A tyrosine on a β-strand, with a methionine and acidic side chains nearby, marks the binding site on this target, a carboxypeptidase-like protein from Flavobacterium. The binder is a 93-residue helical miniprotein.

Target sequence: MKYFLVFFFLILLTSCDGVQEASGMIVDLETKKPLDKVAIKIAEDDLIYSDKNGYFELFRVTGFAFSNNDLTVILSKDNYETDTITIKNGDDKLIKMSRVE

Starting binder sequence: MAALRAKYPELRRALREFEARAAQQPENAEENRILIEIYEGIAAELEENMDRLEEALERMARQGASGEEQLQAMLAYKRIMLRMNAFIEFLQQ

Predicted complex (target, then binder):
């Protein structure tokens, strides 16, 4: 019985059809400090912000099982170069942002 | 649960290794001191979240759980593991 619960959790962690999930940590390239309040634009109207520790978490319902579920996001923050990156669905990514100066 | 418990020493080892590398850079001592304080705070928060998740999973194992409780625990496990792995990987760079 207890192995059924573990197996059930494993199945749920691998079944993401029609759902986009990604996470990551955003830091300043030079100082290595976490960057809070980085705007992360996922689509035309989806916008989230990194937290005080530079973490972000993306979860959205998109196309269904037969579409590419990789996430392309636009990262922006005052005094930093805007960057566009692609994150594989279900992955996490370390992102290093450069100051414009 | 063994995977979750293995992350505690892995996180602390990664942090100690960062601190050792920072000690090799005395010219950046103040900046590195600030970073170490920040990173220790992050580590403590992650460990607290893992403790709370472990307590919830143990309660569910003893008392049973609804489908919604099981789903929320799975999402919390996934979130904590993703953040833990990302932070450990970051510290090792």
């Amino acid at each position: 019985m207890k192995y059924f619960l573990v197996f059930f959790f494993l199945i749920l962690l691998t079944s993401c059809d029609g759902v986009q999930e990604a996470s990551g940590m955003i830091v300043d390239l030079e100082t290595k400090k976490p960057l809070d309040k980085v705007a992360i634009k996922i689509a035309e109207d989806d916008l989230i912000y990194s937290d005080k520790n530079g973490y972000f978490e993306l979860f959205r319902v998109t196309g269904f099982a037969f579409s590419n579920n990789d996430l392309t996001v636009i990262l922006s923050k005052d005094n930093y170069e805007t960057d566009t990156i692609t994150i594989k669905n279900g992955d996490d990514k370390l992102i290093k942002m450069s100051r414009v100066e | 649960m063994a995977a979750l418990r293995a992350k505690y020493p892995e996180l602390r080892r990664a942090l100690r290794e960062f601190e050792a590398r920072a000690a090799q850079q005395p010219e950046n001592a103040e900046e590195n001191r600030i970073l170490i304080e920040i990173y220790e705070g992050i580590a403590a928060e992650l460990e607290e979240n893992m403790d709370r998740l472990e307590e919830a999973l143990e309660r569910m194992a003893r008392q049973g759980a609804s489908g919604e409780e099981q789903l929320q625990a799975m999402l919390a496990y996934k979130r904590i593991m993703l953040r833990m792995n990302a932070f450990i990987e970051f510290l090792q760079q």

The binder's second helix lies against target loops at K32–P34 and K52–N53, while its third helix crosses the strands bearing M25, L94 and the tyrosine, Y55. All structures, and all verdicts on whether binding rises, falls or holds, come from calculation rather than experiment.

The first mutant, F90Y, adds a hydroxyl to a helix 3 ring that rests on target M25, V27 and L94. Predicted affinity is lower, and no reliable bound structure emerges. A polar group is probably unwelcome on this nonpolar patch.

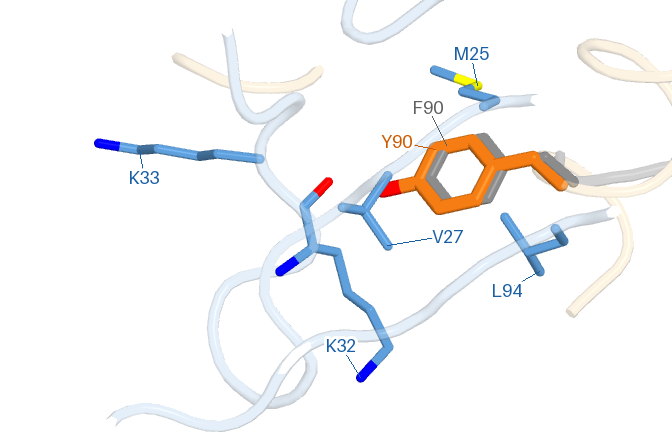
F90Y overlaid on the earlier pose near target M25, V27 and L94, with the old side chain gray, the new one orange and target residues blue. Dashes in these pictures mark polar contacts in a single prediction; the text goes by what most predictions agree on, which may be fewer bonds.

Also on helix 3, R83L replaces an arginine that forms a salt bridge with target D51 and lies against Y55. The calculation strongly disfavors it and cannot place the binder with confidence. Leucine offers neither the charge nor the reach of arginine, and both may matter.

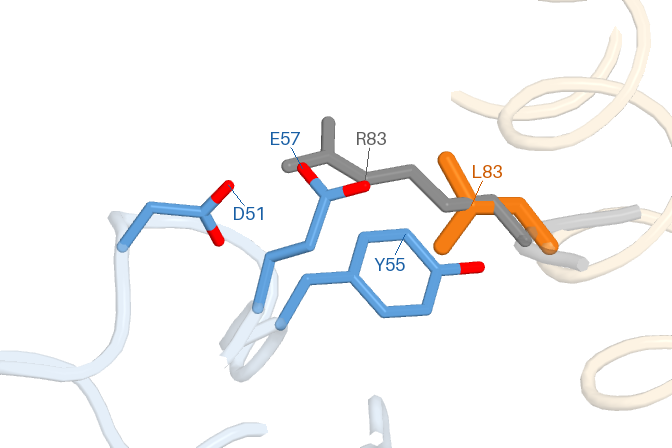
R83L overlaid on the earlier pose, with target D51, Y55 and E57.

In L35M+Q93F, the helix 2 leucine touching target K32 and K33 changes along with the terminal glutamine, which hydrogen-bonds to target K96. The pair ranks far worse, with no dependable pose. Phenylalanine cannot make that side-chain hydrogen bond, but either substitution could be responsible.

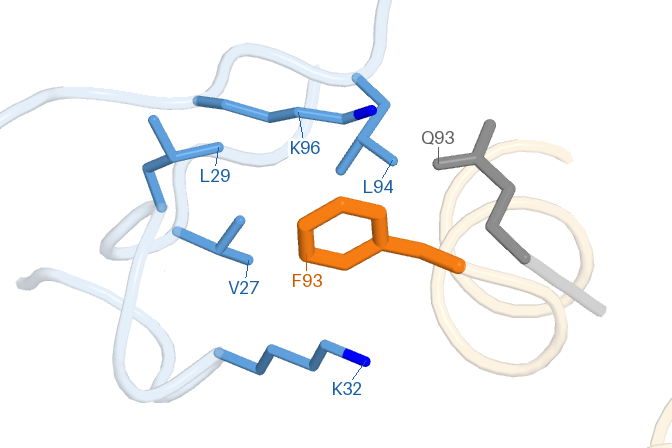
Q93F near target V27, L94 and K96.

L35Y+L46F puts aromatic rings at two helix 2 positions, one against target K32 and K33, the other only grazing target Y55. It is predicted to be highly deleterious, and its geometry is uncertain. Added bulk at either site might prevent the helix from seating.

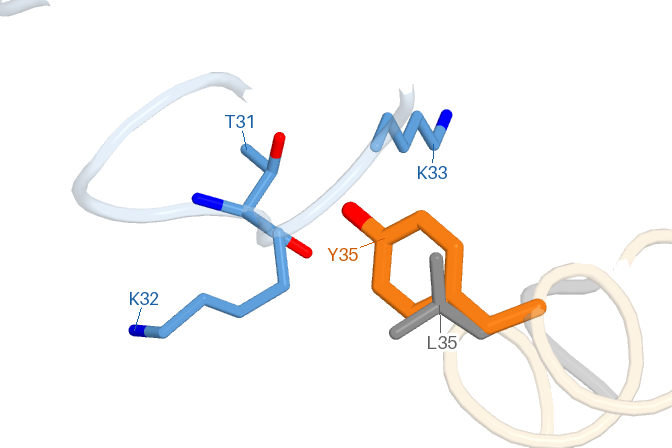
L35Y overlaid on the earlier pose, with target T31, K32 and K33.

R79M+A86N alters helix 3, where the arginine forms a salt bridge with target E57 and the alanine scarcely reaches target D92. This mutant is favored by the calculation and replaces the start as the working design. In a shifted pose, M79 contacts target E21 and A22, and N86 hydrogen-bonds to the side chain and backbone of target D92. These contacts plausibly outweigh the lost ion pair, although the contribution of each substitution is unknown.

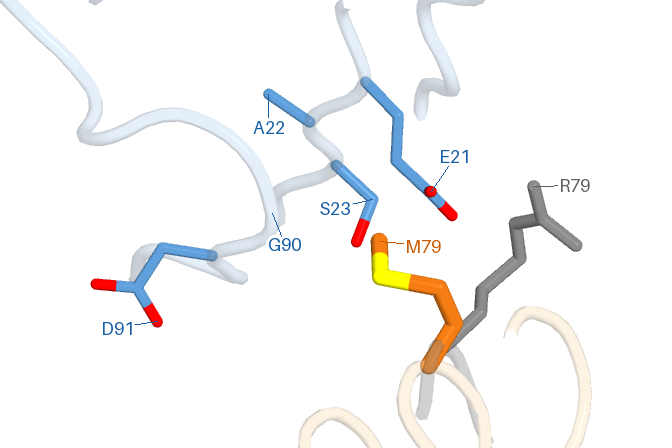
R79M near target E21, A22 and S23, with the old binder overlaid on the new pose.

F87N exchanges the helix 3 ring lying on target M25 for a small amide. Predicted affinity falls sharply, leaving no trustworthy model of the complex. The methionine probably needs a hydrophobic partner.

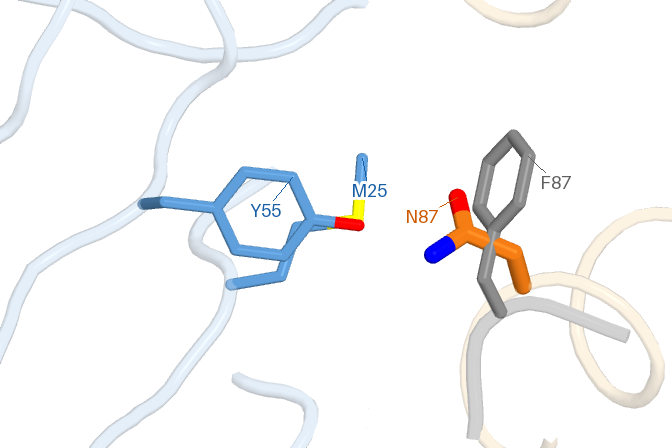
F87N overlaid on the earlier pose, with target M25 and Y55.

F90M replaces the ring that now sits on target V27 and L94. The substitution is predicted to be about neutral, and F90 is retained. M90 touches target M25 and L94 as the pose shifts: binder K78 and R83 regain salt bridges to target E21 and D51, while binder I42 leaves target Y55, among other exchanges. A flexible nonpolar chain apparently serves here where tyrosine does not.

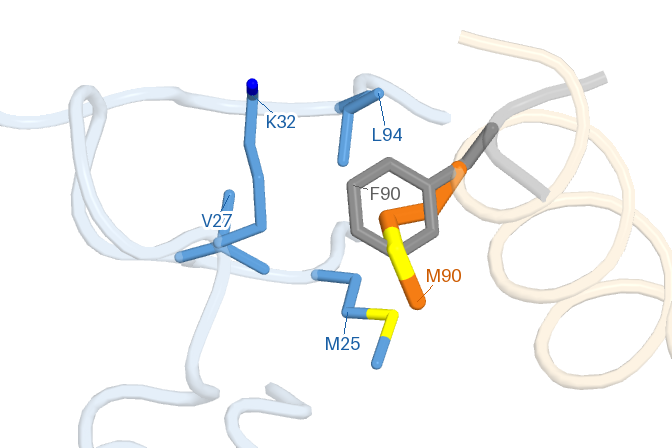
F90M among target M25, V27, K32 and L94.

On helix 2, I42K introduces a charge where isoleucine meets target N53 and Y55. It is predicted to destabilize the complex severely, and no clear pose results. The cost of partly burying a lysine is a likely cause.

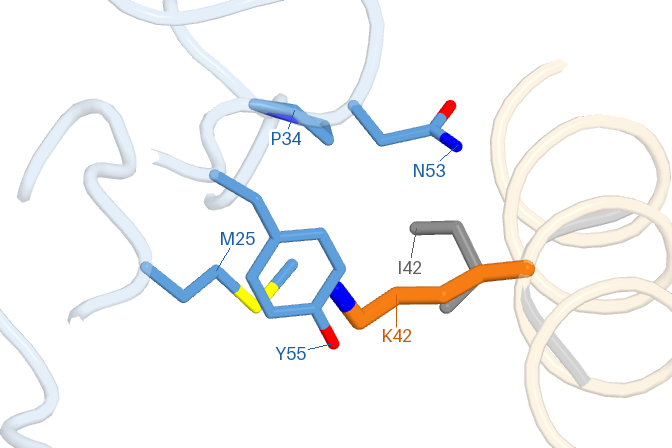
I42K overlaid on the earlier pose, with target P34, N53 and Y55.

E45P removes a helix 2 glutamate that hydrogen-bonds to target N53. The mutant ranks far below the working design and has no well-defined binding mode. Proline lacks a backbone NH, so it may distort the helix as well as forfeit the contact.

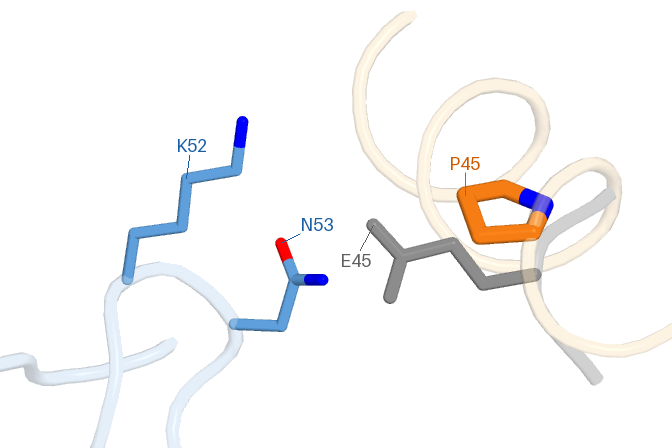
E45P beside target K52 and N53.

L35Y+M79H changes the leucine on target K33 and the methionine on target E21 and A22. The combination is heavily disfavored, and its contacts cannot be assigned. Both mutants containing Y35 fare badly, which casts suspicion on that ring, but neither tests it alone.

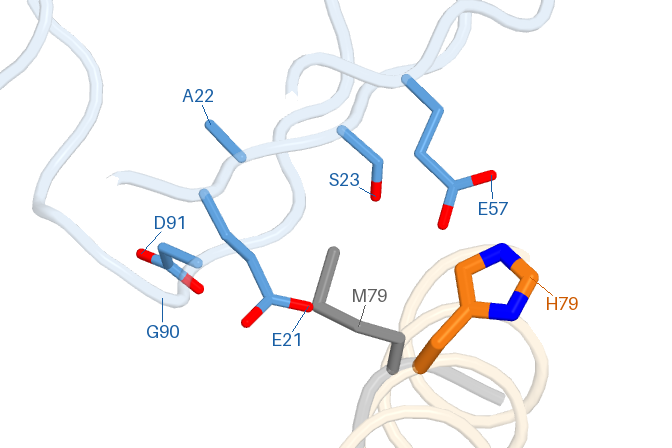
M79H overlaid on the earlier pose, with target E21, A22 and E57.

N86L trades the amide that hydrogen-bonds to target D92 for a hydrocarbon of similar size. Predicted affinity is higher, and L86 joins the working design. The binder shifts, and the leucine nestles against target G24, M25, D92 and K93, while binder K78 and R83 recover their salt bridges to target E21 and D51. Nonpolar packing seems worth more here than hydrogen bonds, which must compete with water.

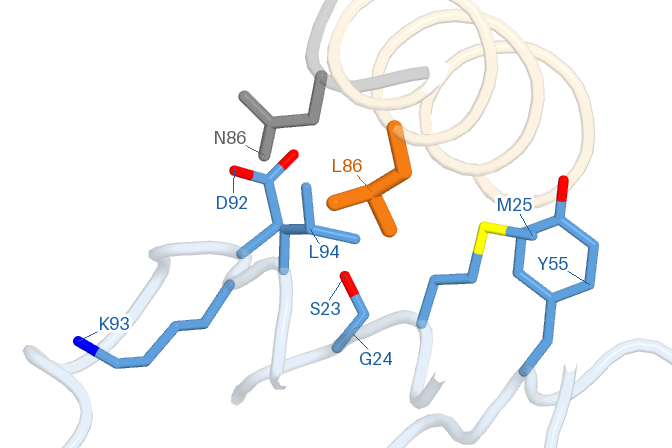
N86L among target G24, M25, D92 and K93.

L35P+F90I replaces the leucine against target K32 and K33 together with the ring on target V27, K32 and L94. The calculation ranks it much worse. P35 only brushes target T31, I90 keeps target V27 and L94 but loses K32, and binder F87 parts from target M25. Reduced packing and a proline within helix 2 could both contribute.

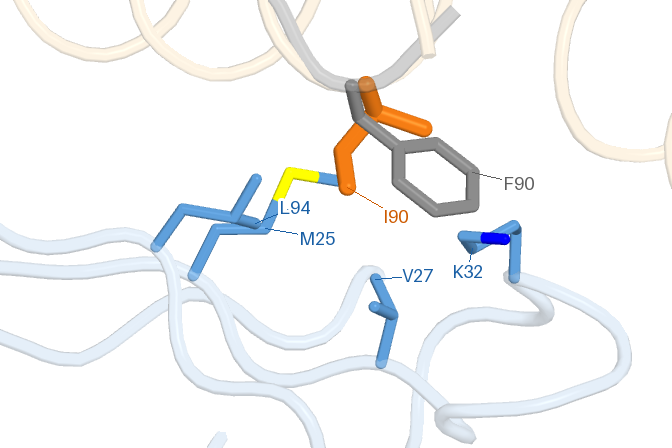
F90I near target V27, K32 and L94.

L86W enlarges the side chain fitted against target G24, M25, D92 and K93. A large loss of affinity is predicted, with no convincing bound arrangement. A space that accepts asparagine or leucine is probably too tight for an indole.

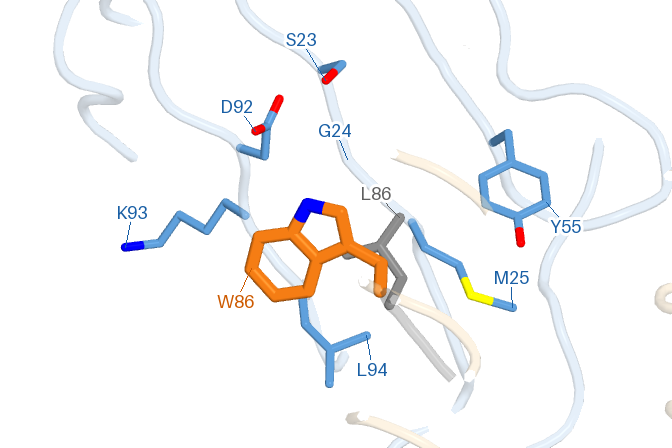
L86W among target G24, M25, Y55 and D92.

L82T alters a helix 3 leucine that makes only glancing contact with target S23 and D92. It is predicted to be beneficial and is carried forward. Threonine sits against target D92, although binder E89 also comes near that like charge. A smaller, polar residue may suit the aspartate's surroundings, but the contacts explain the gain only in part.

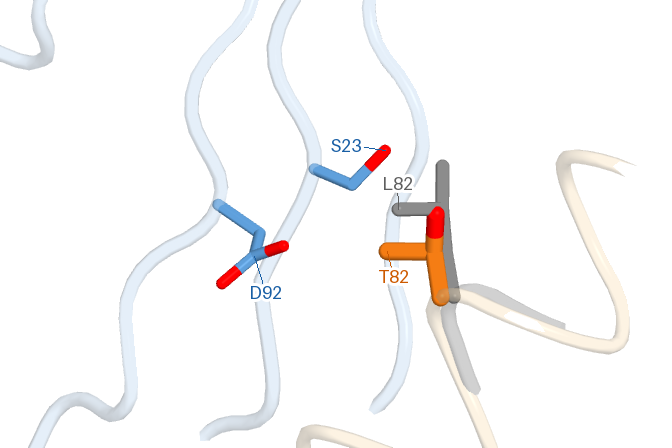
L82T beside target S23 and D92.

R83D reverses the charge of an arginine that now pairs with target D51 and E57 and engages Y55 through packing and a backbone hydrogen bond. Predicted affinity is far lower. The aspartate preserves the contacts with Y55 but loses the salt bridges, suggesting that charge complementarity is what matters.

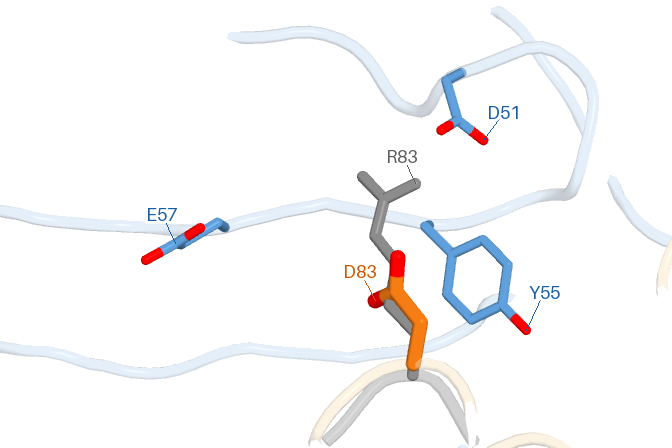
R83D with target D51, Y55 and E57.

I38L+L86A changes a helix 2 isoleucine on target K33 and P34, and the leucine spanning target G24, M25 and D92–L94. Together they are predicted to destabilize the complex greatly. L38 keeps the same partners, whereas A86 hardly reaches target Y55 and D92. Lost packing at binder position 86 is the likelier cause, though it is not isolated.

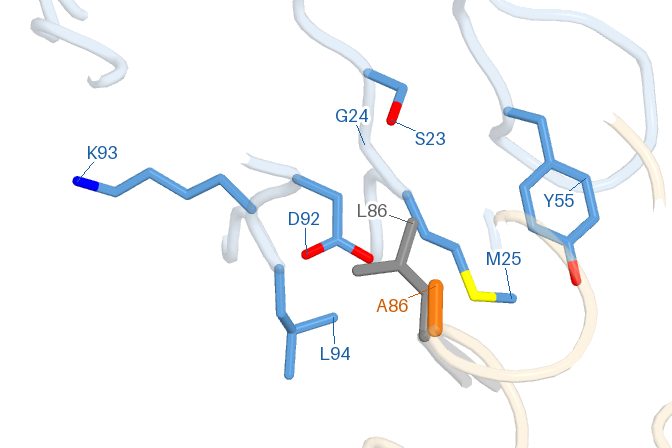
L86A near target M25, Y55, D92 and L94.

R83M places a long, uncharged chain where arginine lies on target Y55 and bridges D51 and E57. It ranks far worse, and the binder's placement is unresolved. Length without positive charge appears insufficient.

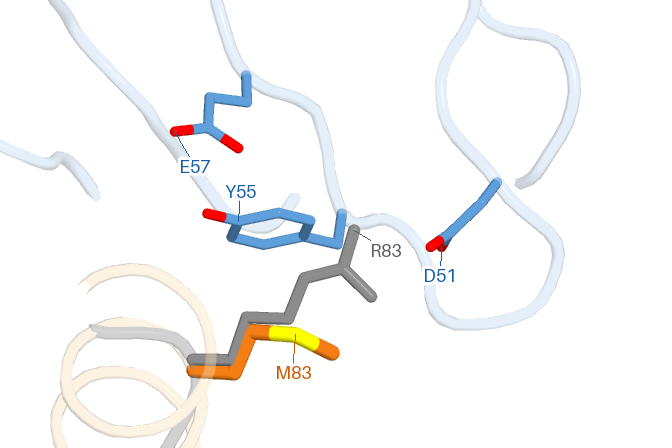
R83M beside target D51, Y55 and E57.

L35I+R83W combines a β-branched replacement for the leucine on target K32 and K33 with an aromatic replacement for the same arginine. The calculation disfavors it by a wide margin and yields no secure pose. Losing the salt bridges could account for this, so the effect of I35 remains unknown.

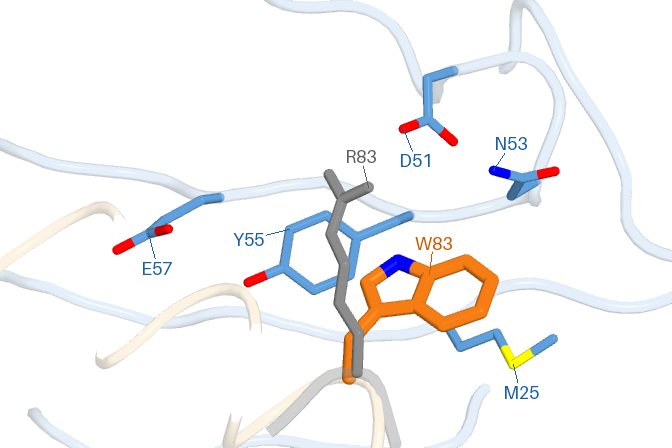
R83W near target M25, D51, Y55 and E57.

R83L, now made in the working design, removes the arginine that contacts target D51, Y55 and E57. As in the starting binder, it is predicted to be very deleterious and gives no reliable structure. The substitutions accumulated on helix 3 evidently do not compensate for the missing charge.

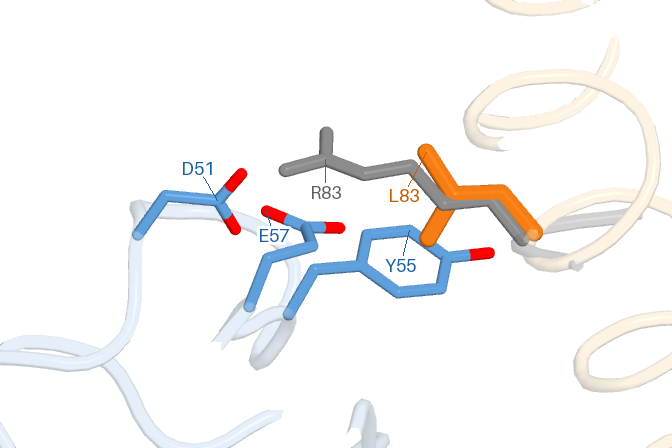
R83L overlaid on the working design's pose, with target D51, Y55 and E57.

The best design of the series is R79M+L82T+A86L relative to the start. It ranks far better than the starting binder, and its interface is modelled with confidence.

Final binder sequence: MAALRAKYPELRRALREFEARAAQQPENAEENRILIEIYEGIAAELEENMDRLEEALERMARQGASGEEQLQAMLAYKMIMTRMNLFIEFLQQ

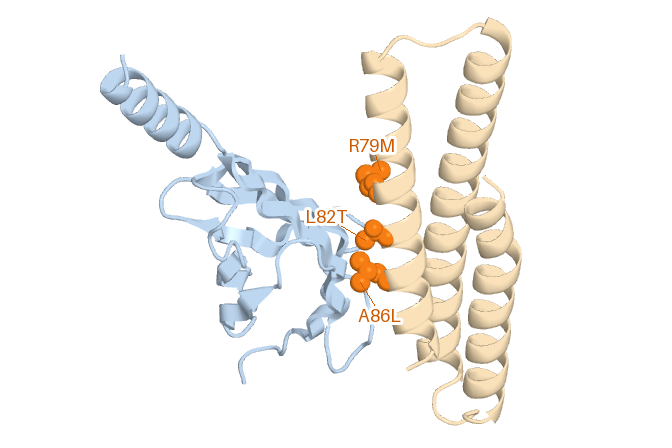
The final complex, with the target pale blue, the binder pale orange and side chains that differ from the start as orange spheres.

Against this target, the predictions favor a helix 3 that combines a positive charge with well-fitted hydrophobic side chains. Binder position 83 calls for arginine, lying on target Y55 and pairing with D51 and E57. Position 86 does best with leucine, against target G24, M25 and D92–L94. Phenylalanine at 87 covers target M25, and phenylalanine or methionine at 90 covers the patch around target L94. Threonine is preferred to leucine at 82, while methionine at 79 is supported only as part of a double substitution.

On helix 2, the predictions favor keeping nonpolar I42 against target N53, and E45 beside target K52 and N53. Binder L35 and I38 cover the target's K32–P34 loop, although neither is varied alone. The changes to avoid are an acidic or neutral residue at binder position 83, tryptophan and probably alanine at 86, polar groups at 42, 87 or 90, and proline within helix 2.